User: The target is a PAS domain-containing protein: MGSIEGEPMLSGTALRHQMILPEQQFLYDYWRSKCRNGQLPRREDIDPADIYQHLPMISIIEVCAETLVKTDVRRYKYRLAGTGFWDMYEAEITGQYIDELPIGCRCDYWHRVLGRIMDKRRPSAGVTKPGTPLRAHLAQFWIRLPLSEDGVNVSSILGFDHLVKYSEMPQNLSEPQRISA

The starting design is a 68-residue minibinder: MLFKEGMTEKEKLEEILKRYQDDLEDLESGLVQYIFSNDPKDDQEYKQILIEHTKKEIEETKEKIKKA

This is the structural model for those sequences.
């Protein structure tokens, strides 16, 4: 946790509990390191060499320009998707819109998540189900990080996804029985 | 959450508070989900832990703002 004059980034911060896995935390910290003077990073500020170990599950999602006016009509398209998404979808998803993926109700989930990121101009992270039948045994840990060409308005979103078998879920993340008090 | 050059400590705390308040709204409305088990009770219990933690952070940040 580096201390930079004038930029005391969140220590232990609002997003910490959304970022359960170290990979989510690493990508958040990396993205934050590219933010300057309150501005969102540009897509070109993200250097693949800096995140090489995660590239297979990295994506860039573009917000379709002709649908930017209203949140409920926005479309999101994968500009780029790492090779690991073949394991998730058994298909190449680069060039596809999220509403074209065979993910059932997860389409609404992603539209709400991405729309919130567009509106609040801040990252989000979580854990969900992939939505494809062959992957029902997996949890999808995710992070979505806004990118901007003008530093303010979100134009694309850096994504990372990590699939974990429910049988192999980290046991000390949360102990649900502990919250009953 | 992005801090601009020249922000005071109080202003930074106010931005942190706003982020926590947004996070609480997302959790309570169901906009962001934490679904990592096959038992909905476990997922709801985890979500409740996050809600309680977020409420605690909000109160602590408010106290820091009063002192800044």
């Amino acid at each position: 946790m580096g201390s930079i004059e004038g930029e005391p980034m969140l220590s232990g911060t609002a997003l910490r509990h959304q970022m359960i896995l170290p990979e989510q935390q690493f990508l958040y910290d990396y993205w934050r390191s590219k933010c300057r003077n309150g501005q969102l990073p540009r897509r070109e500020d993200i250097d693949p060499a800096d995140i090489y170990q995660h590239l297979p599950m990295i994506s860039i999602i573009e917000v379709c320009a002709e649908t930017l006016v209203k949140t409920d009509v926005r479309r999101y398209k994968y500009r780029l998707a790492g090779t690991g998404f073949w394991d998730m979808y058994e298909a190449e998803i680069t060039g596809q819109y999220i509403d074209e993926l065979p993910i059932g109700c997860r389409c609404d989930y992603w539209h709400r998540v991405l729309g919130r990121i567009m509106d609040k101009r801040r990252p989000s992270a979580g854990v969900t189900k992939p939505g494809t039948p062959l992957r029902a045994h997996l949890a999808q840990f995710w992070i979505r990080l806004p990118l901007s060409e003008d530093g303010v308005n979100v134009s694309s979103i850096l994504g990372f996804d990590h699939l974990v078998k429910y049988s192999e879920m980290p046991q000390n993340l949360s102990e649900p029985q502990r919250i009953s008090a | 959450m992005l801090f601009k050059e020249g922000m005071t400590e109080k202003e930074k705390l106010e931005e942190i508070l706003k982020r926590y308040q947004d996070d609480l709204e997302d959790l309570e409305s169901g906009l962001v989900q934490y679904i990592f088990s096959n038992d909905p009770k476990d997922d709801q219990e985890y979500k409740q832990i996050l809600i309680e933690h977020t409420k605690k952070e909000i109160e602590e940040t408010k106290e820091k703002i009063k002192k800044a």

What is the site like?

Expert: It includes a target strand, Ser124 to Thr128, a helix bearing the basic Arg112, Arg116 and Lys120, a loop around Cys35, and residues near His17 and Pro176. All structures and outcomes here are computed from predicted interfaces, not measured.

User: What's the likely effect of K12S, L31F and S37A?

Expert: Likely a loss in binding, so the start stays. Binder helix 1 loses a charge, while a loop gains an aromatic ring and loses a hydroxyl. Neither design is placed reliably on the target, so contacts cannot explain the result.

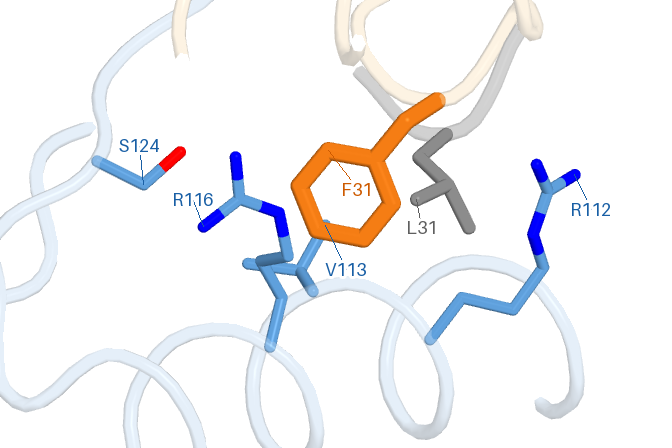
L31F near target Arg112 and Arg116, with the old side chain gray, the new one orange and target residues blue. The close-ups each come from a single predicted structure, whose polar contacts are dashed; the text follows the consensus of the predictions, so the two can differ.

User: Do F3I and D23E make a better or a worse binder?

Expert: A worse binder, by prediction, and both are dropped. A branched side chain replaces a ring near the binder's N-terminus, and a helix 1 acid lengthens. The binding position remains too uncertain to say why this hurts.

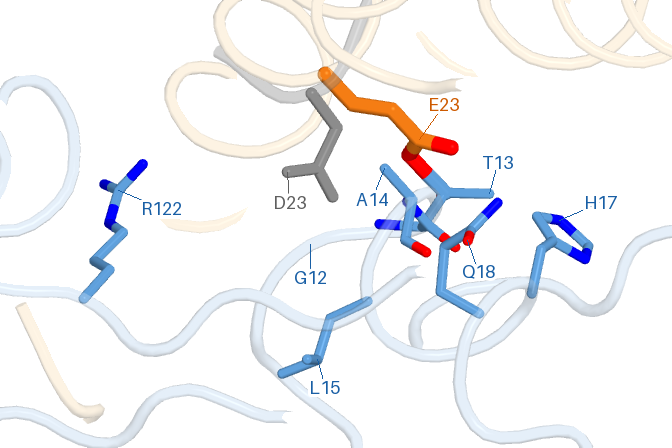
D23E near target Ala14, Gln18 and Arg122.

User: Do K4E, D22K and E45S compromise recognition of the target?

Expert: Yes, predicted recognition is compromised, and the start is kept. The candidate reverses charges in the binder's opening loop and helix 1 and removes one from helix 2, again without a trustworthy pose to interpret.

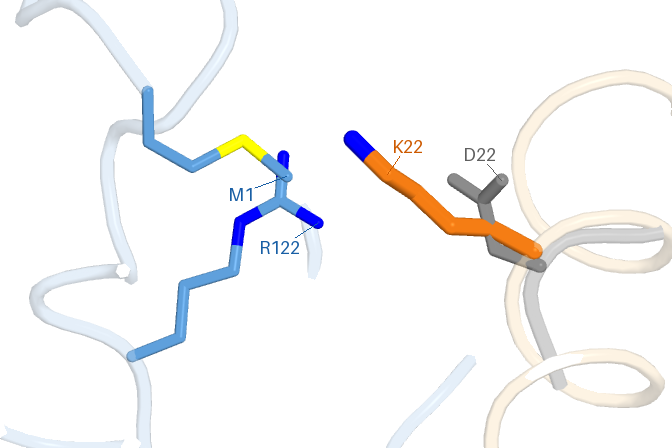
D22K near target Met1 and Arg122, with the old binder laid onto the new pose.

User: What should I expect from M1G, R19M and H53K?

Expert: Likely a large gain in binding, making this the best design so far. A credible pose appears, with binder Gly1 forming backbone hydrogen bonds to target Cys35 and Gly38. On the binder's helices, Met19 rests against target Arg122 and Lys53 grazes target Gln177.

Glycine may let the backbones approach, and methionine may relieve repulsion between two arginines, but no mutation can be credited alone.

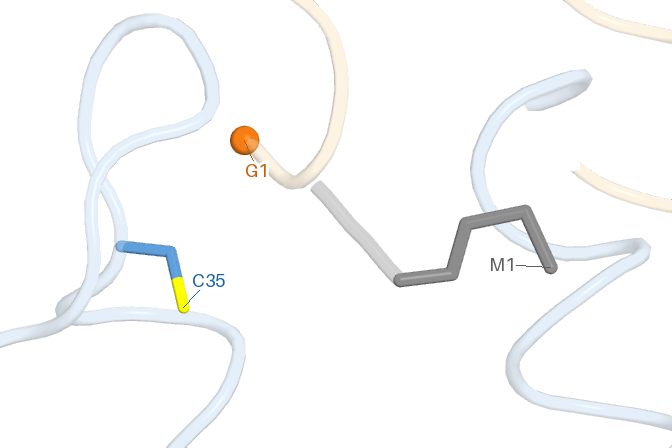
M1G near target Cys35, with the old binder laid onto the new pose.

User: Is the binder better or worse with V32I added?

Expert: Better in the prediction, so it is carried forward. In the binder's central loop, Val32 only brushes target Ala125 and Gly126, whereas Ile32 packs against target Trp142. The extra carbon plausibly helps it reach that nonpolar ring.

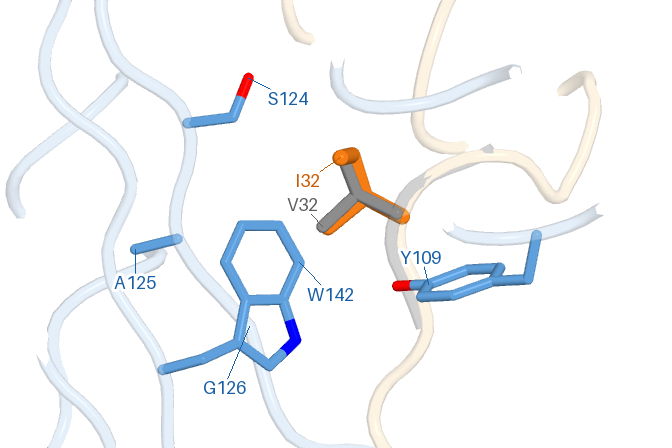
V32I near target Ala125, Gly126 and Trp142.

User: Does recognition suffer with D42K and L50V?

Expert: No, predicted recognition improves, and both join the best design so far. In binder helix 2, Asp42 has no lasting contact, while Lys42 lightly touches target Ser174. Shortening Leu50 to valine moves its packing from target His17 to Pro176.

Binder Leu31 gains a backbone hydrogen bond to target Tyr109, and binder Tyr34 meets target Val127. Binder Ile32 and Ile35 lose contacts with target Trp142 and Tyr166, respectively, so the benefit may reflect a broader resettling.

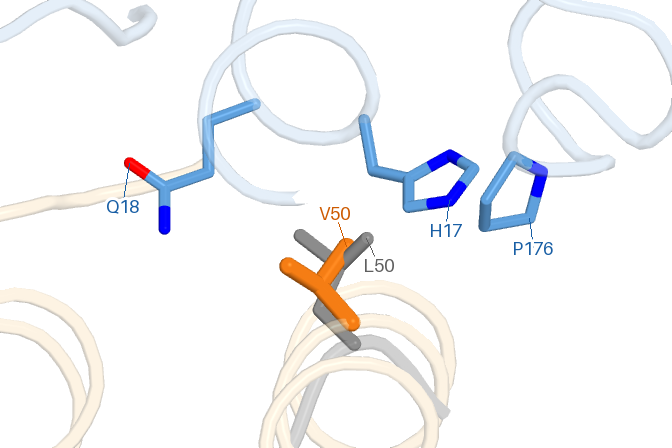
L50V near target His17, Gln18 and Pro176.

User: What's the likely effect of E5K, L31E and Y46D?

Expert: Likely a large loss in binding, so none is kept. Beforehand, binder Glu5 bonds through its backbone to target Asn37, binder Leu31 lies against target Arg112 and Arg116, and binder Tyr46 covers target Ile20, Leu173, Ser174 and Pro176. Afterward, no reliable pose remains. Putting charges at two packing positions may be costly, since charged groups prefer water.

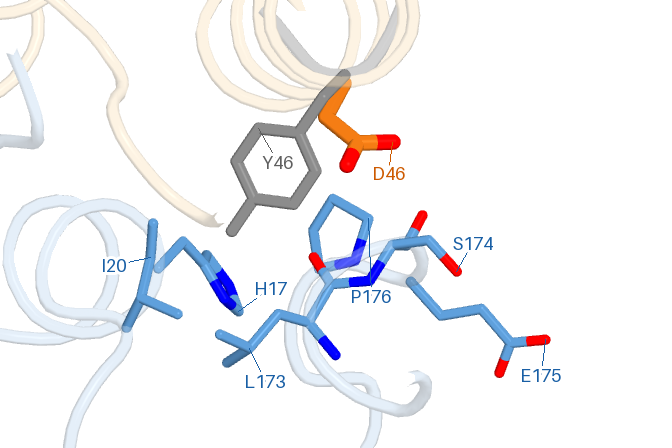
Y46D near target Ile20, Leu173 and Pro176, with the variant laid onto the earlier pose.

User: Does E25W make a better or a worse binder?

Expert: Neither; predicted binding stays comparable, and Glu25 remains. Its salt bridge to target Arg116 gives way to tryptophan packing on the same arginine. Binder Ile32 also regains target Trp142, and binder Tyr46 bonds to the backbone of target His17. These contacts may offset the lost charge pair.

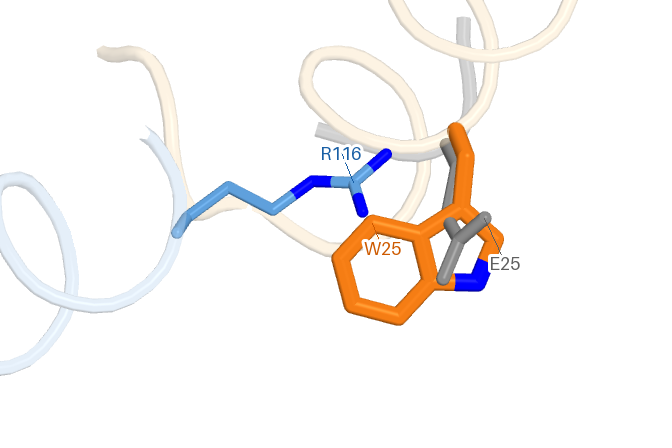
E25W beside target Arg116.

User: Do G1Y, L2A and L31D compromise recognition?

Expert: Yes, severely in the prediction, and the candidate is set aside. Binder Tyr1 makes only glancing contacts in place of glycine's backbone bonds. Binder Leu2 packs against target Trp31, Arg32 and Cys35; alanine keeps only Cys35, though it adds a backbone bond to target Gly38. Binder Asp31 merely skims target Arg112.

The pose shifts, and binder Asp22 and Glu25 lose their bridges to target Arg116. Both acids tried at binder position 31 accompany large losses, suggesting that packing matters there despite the basic neighbors, though neither is tested alone.

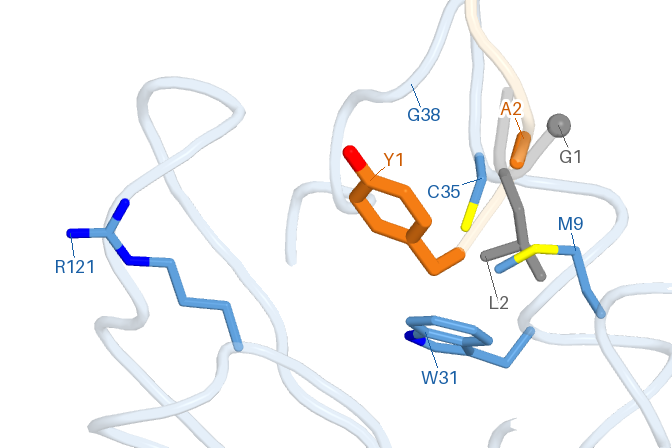
G1Y and L2A near target Trp31, Cys35 and Gly38, with the old binder laid onto the new pose.

User: What is E9H likely to do?

Expert: Likely no real change in binding, so Glu9 stays. Neither side chain at this binder helix 1 position holds a contact with the target, which probably explains the tolerance.

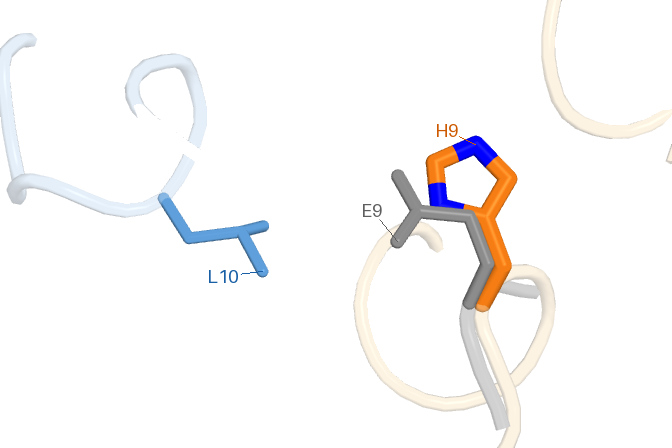
E9H near target Leu10.

User: Is the binder better or worse with K18L and D26E?

Expert: Much worse, as modelled, and neither is retained. Binder position 18 loses a faint contact with target Arg122. Binder Asp26 forms salt bridges with target Arg116 and Lys120, but Glu26 keeps only Arg116, while binder Asp22 switches from that arginine to target Lys120. The longer acid may fit this network poorly despite its identical charge, although K18L could contribute.

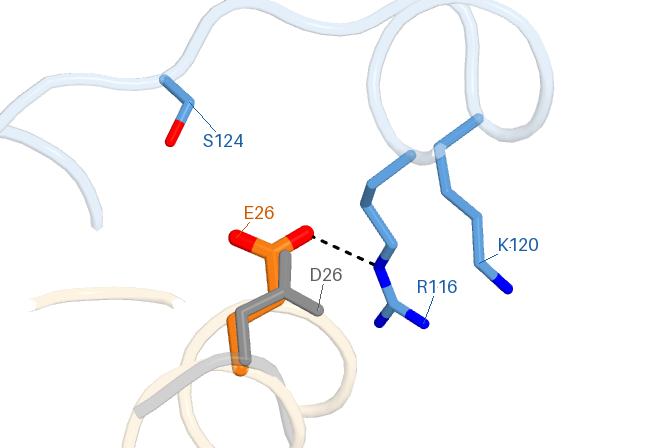
D26E near target Arg116 and Lys120.

User: Do G1M, I16L and Q33L impair recognition?

Expert: Yes, predicted recognition falls sharply, so all are dropped. Binder Met1 lacks glycine's backbone bonds, and binder Leu16 just grazes target Leu10. Binder Gln33 hydrogen-bonds to target Arg106 and Thr128 and pairs with the backbone of target Val127; leucine keeps only the packing against target Tyr109. Its nonpolar side chain cannot replace the amide's bonds, so two anchoring regions probably weaken together.

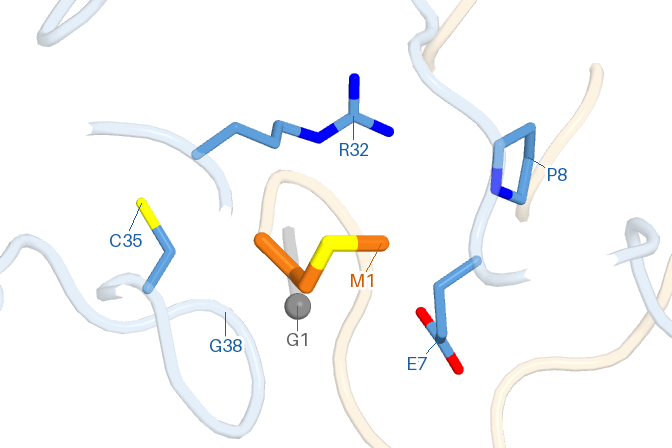
G1M near target Arg32, Cys35 and Gly38.

User: What's the likely effect of K4T, N38I and Y46W?

Expert: Likely a large loss in binding, leaving the best design so far unchanged. Binder position 4 still brushes target Asn37 and Gly38, and binder position 38 still meets target Tyr166. Binder Trp46 keeps tyrosine's partners and adds a hydrogen bond to the backbone of target Leu173. These contacts do not explain the drop.

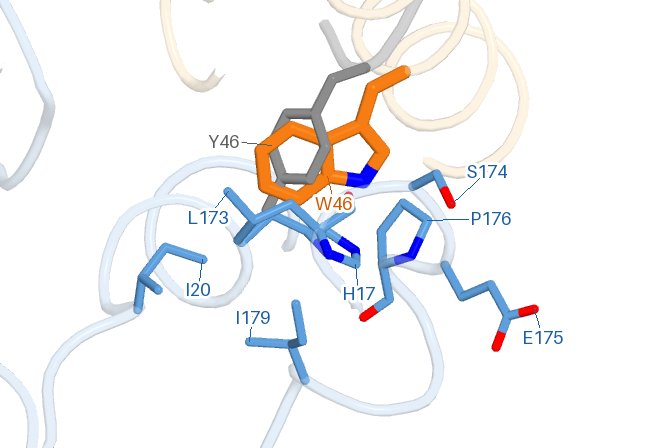
Y46W near target Ile20, Leu173 and Pro176.

User: Do K12F and I35V give a better or a worse binder?

Expert: A far worse one is predicted, and both are discarded. Binder Phe12 gains packing on target Met9 and Leu10, which lysine lacks. Binder Val35 keeps isoleucine's contacts with target Val127 and Lys129 and adds Thr128. However, binder Gly1 loses its bond to target Cys35, and binder Leu2 leaves target Trp31 and Arg32. That loosened N-terminus may outweigh the new packing.

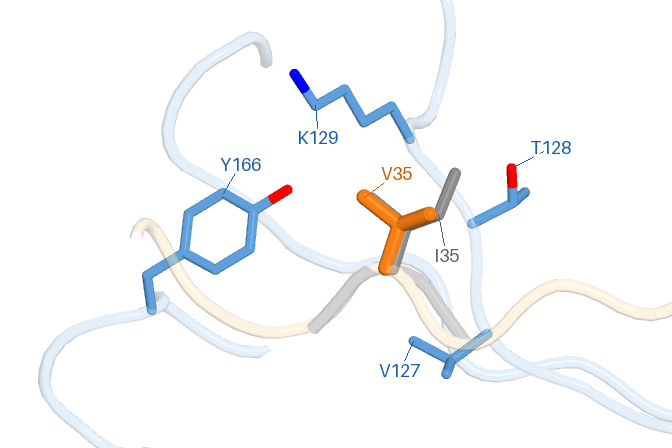
I35V near target Val127, Thr128 and Lys129.

User: Does I16M compromise recognition?

Expert: No, predicted recognition is essentially unaffected, and Ile16 stays. Binder Ile16 has no persistent target contact, while the longer methionine reaches target Met9 and Leu10. Touching this patch appears to add little.

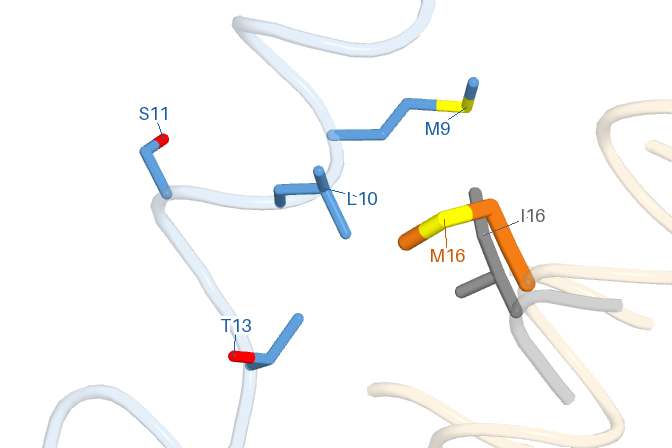
I16M near target Met9 and Leu10.

User: What should I expect from V50A?

Expert: Likely no real change in binding, so Val50 is kept. Binder Ala50 still packs against target Pro176 and also meets target His17, while binder Met19, Ile35 and Tyr46 pick up packing contacts. A small nonpolar side chain seems sufficient here.

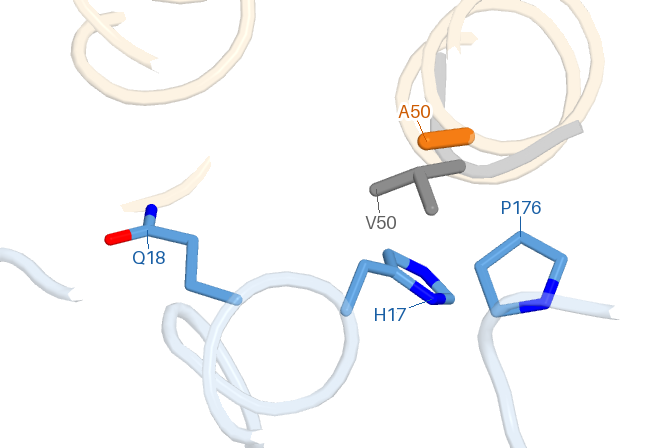
V50A near target His17 and Pro176.

User: Which design is best overall?

Expert: The one carrying M1G, R19M, V32I, D42K, L50V and H53K. Its interface is confidently modelled, and its predicted binding is far better than the start's.

Its sequence is: GLFKEGMTEKEKLEEILKMYQDDLEDLESGLIQYIFSNDPKKDQEYKQIVIEKTKKEIEETKEKIKKA

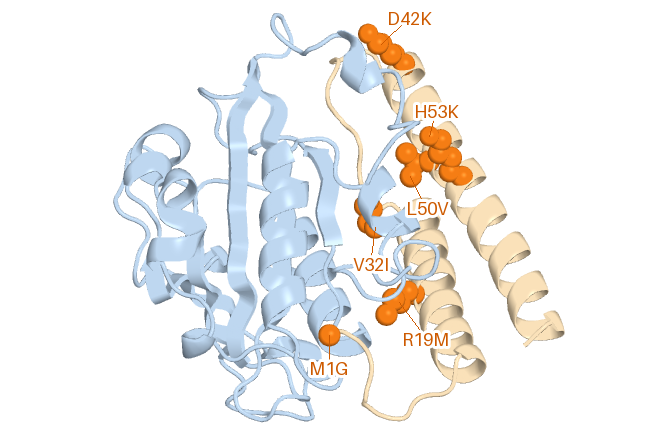
The final complex, with the target pale blue, the binder pale orange and side chains that differ from the start as orange spheres.

User: What does this target want from a binder?

Expert: The predictions favor an N-terminus lying close against the target's Cys35 to Gly38 loop, with glycine at binder position 1 and leucine at 2. On binder helix 1, they favor uncharged Met19 against target Arg122, and the short acids Asp22 and Asp26 facing target Arg116, Lys120 and Arg122.

In the binder's central loop, they favor aliphatic Leu31 and Ile32, a hydrogen-bonding Gln33, and backbone pairing from positions 33 and 35 to target Val127, against which binder Tyr34 and Phe36 pack. On binder helix 2, Tyr46 and a small nonpolar residue at 50 suit the patch around target Pro176. Binder positions 9, 16 and 25 tolerate the substitutions tried.

The predictions disfavor bulk at binder position 1, acids at 31 or 46, a longer acid at 26 and a nonpolar residue at 33. Each of those warnings is an inference from candidates carrying several mutations.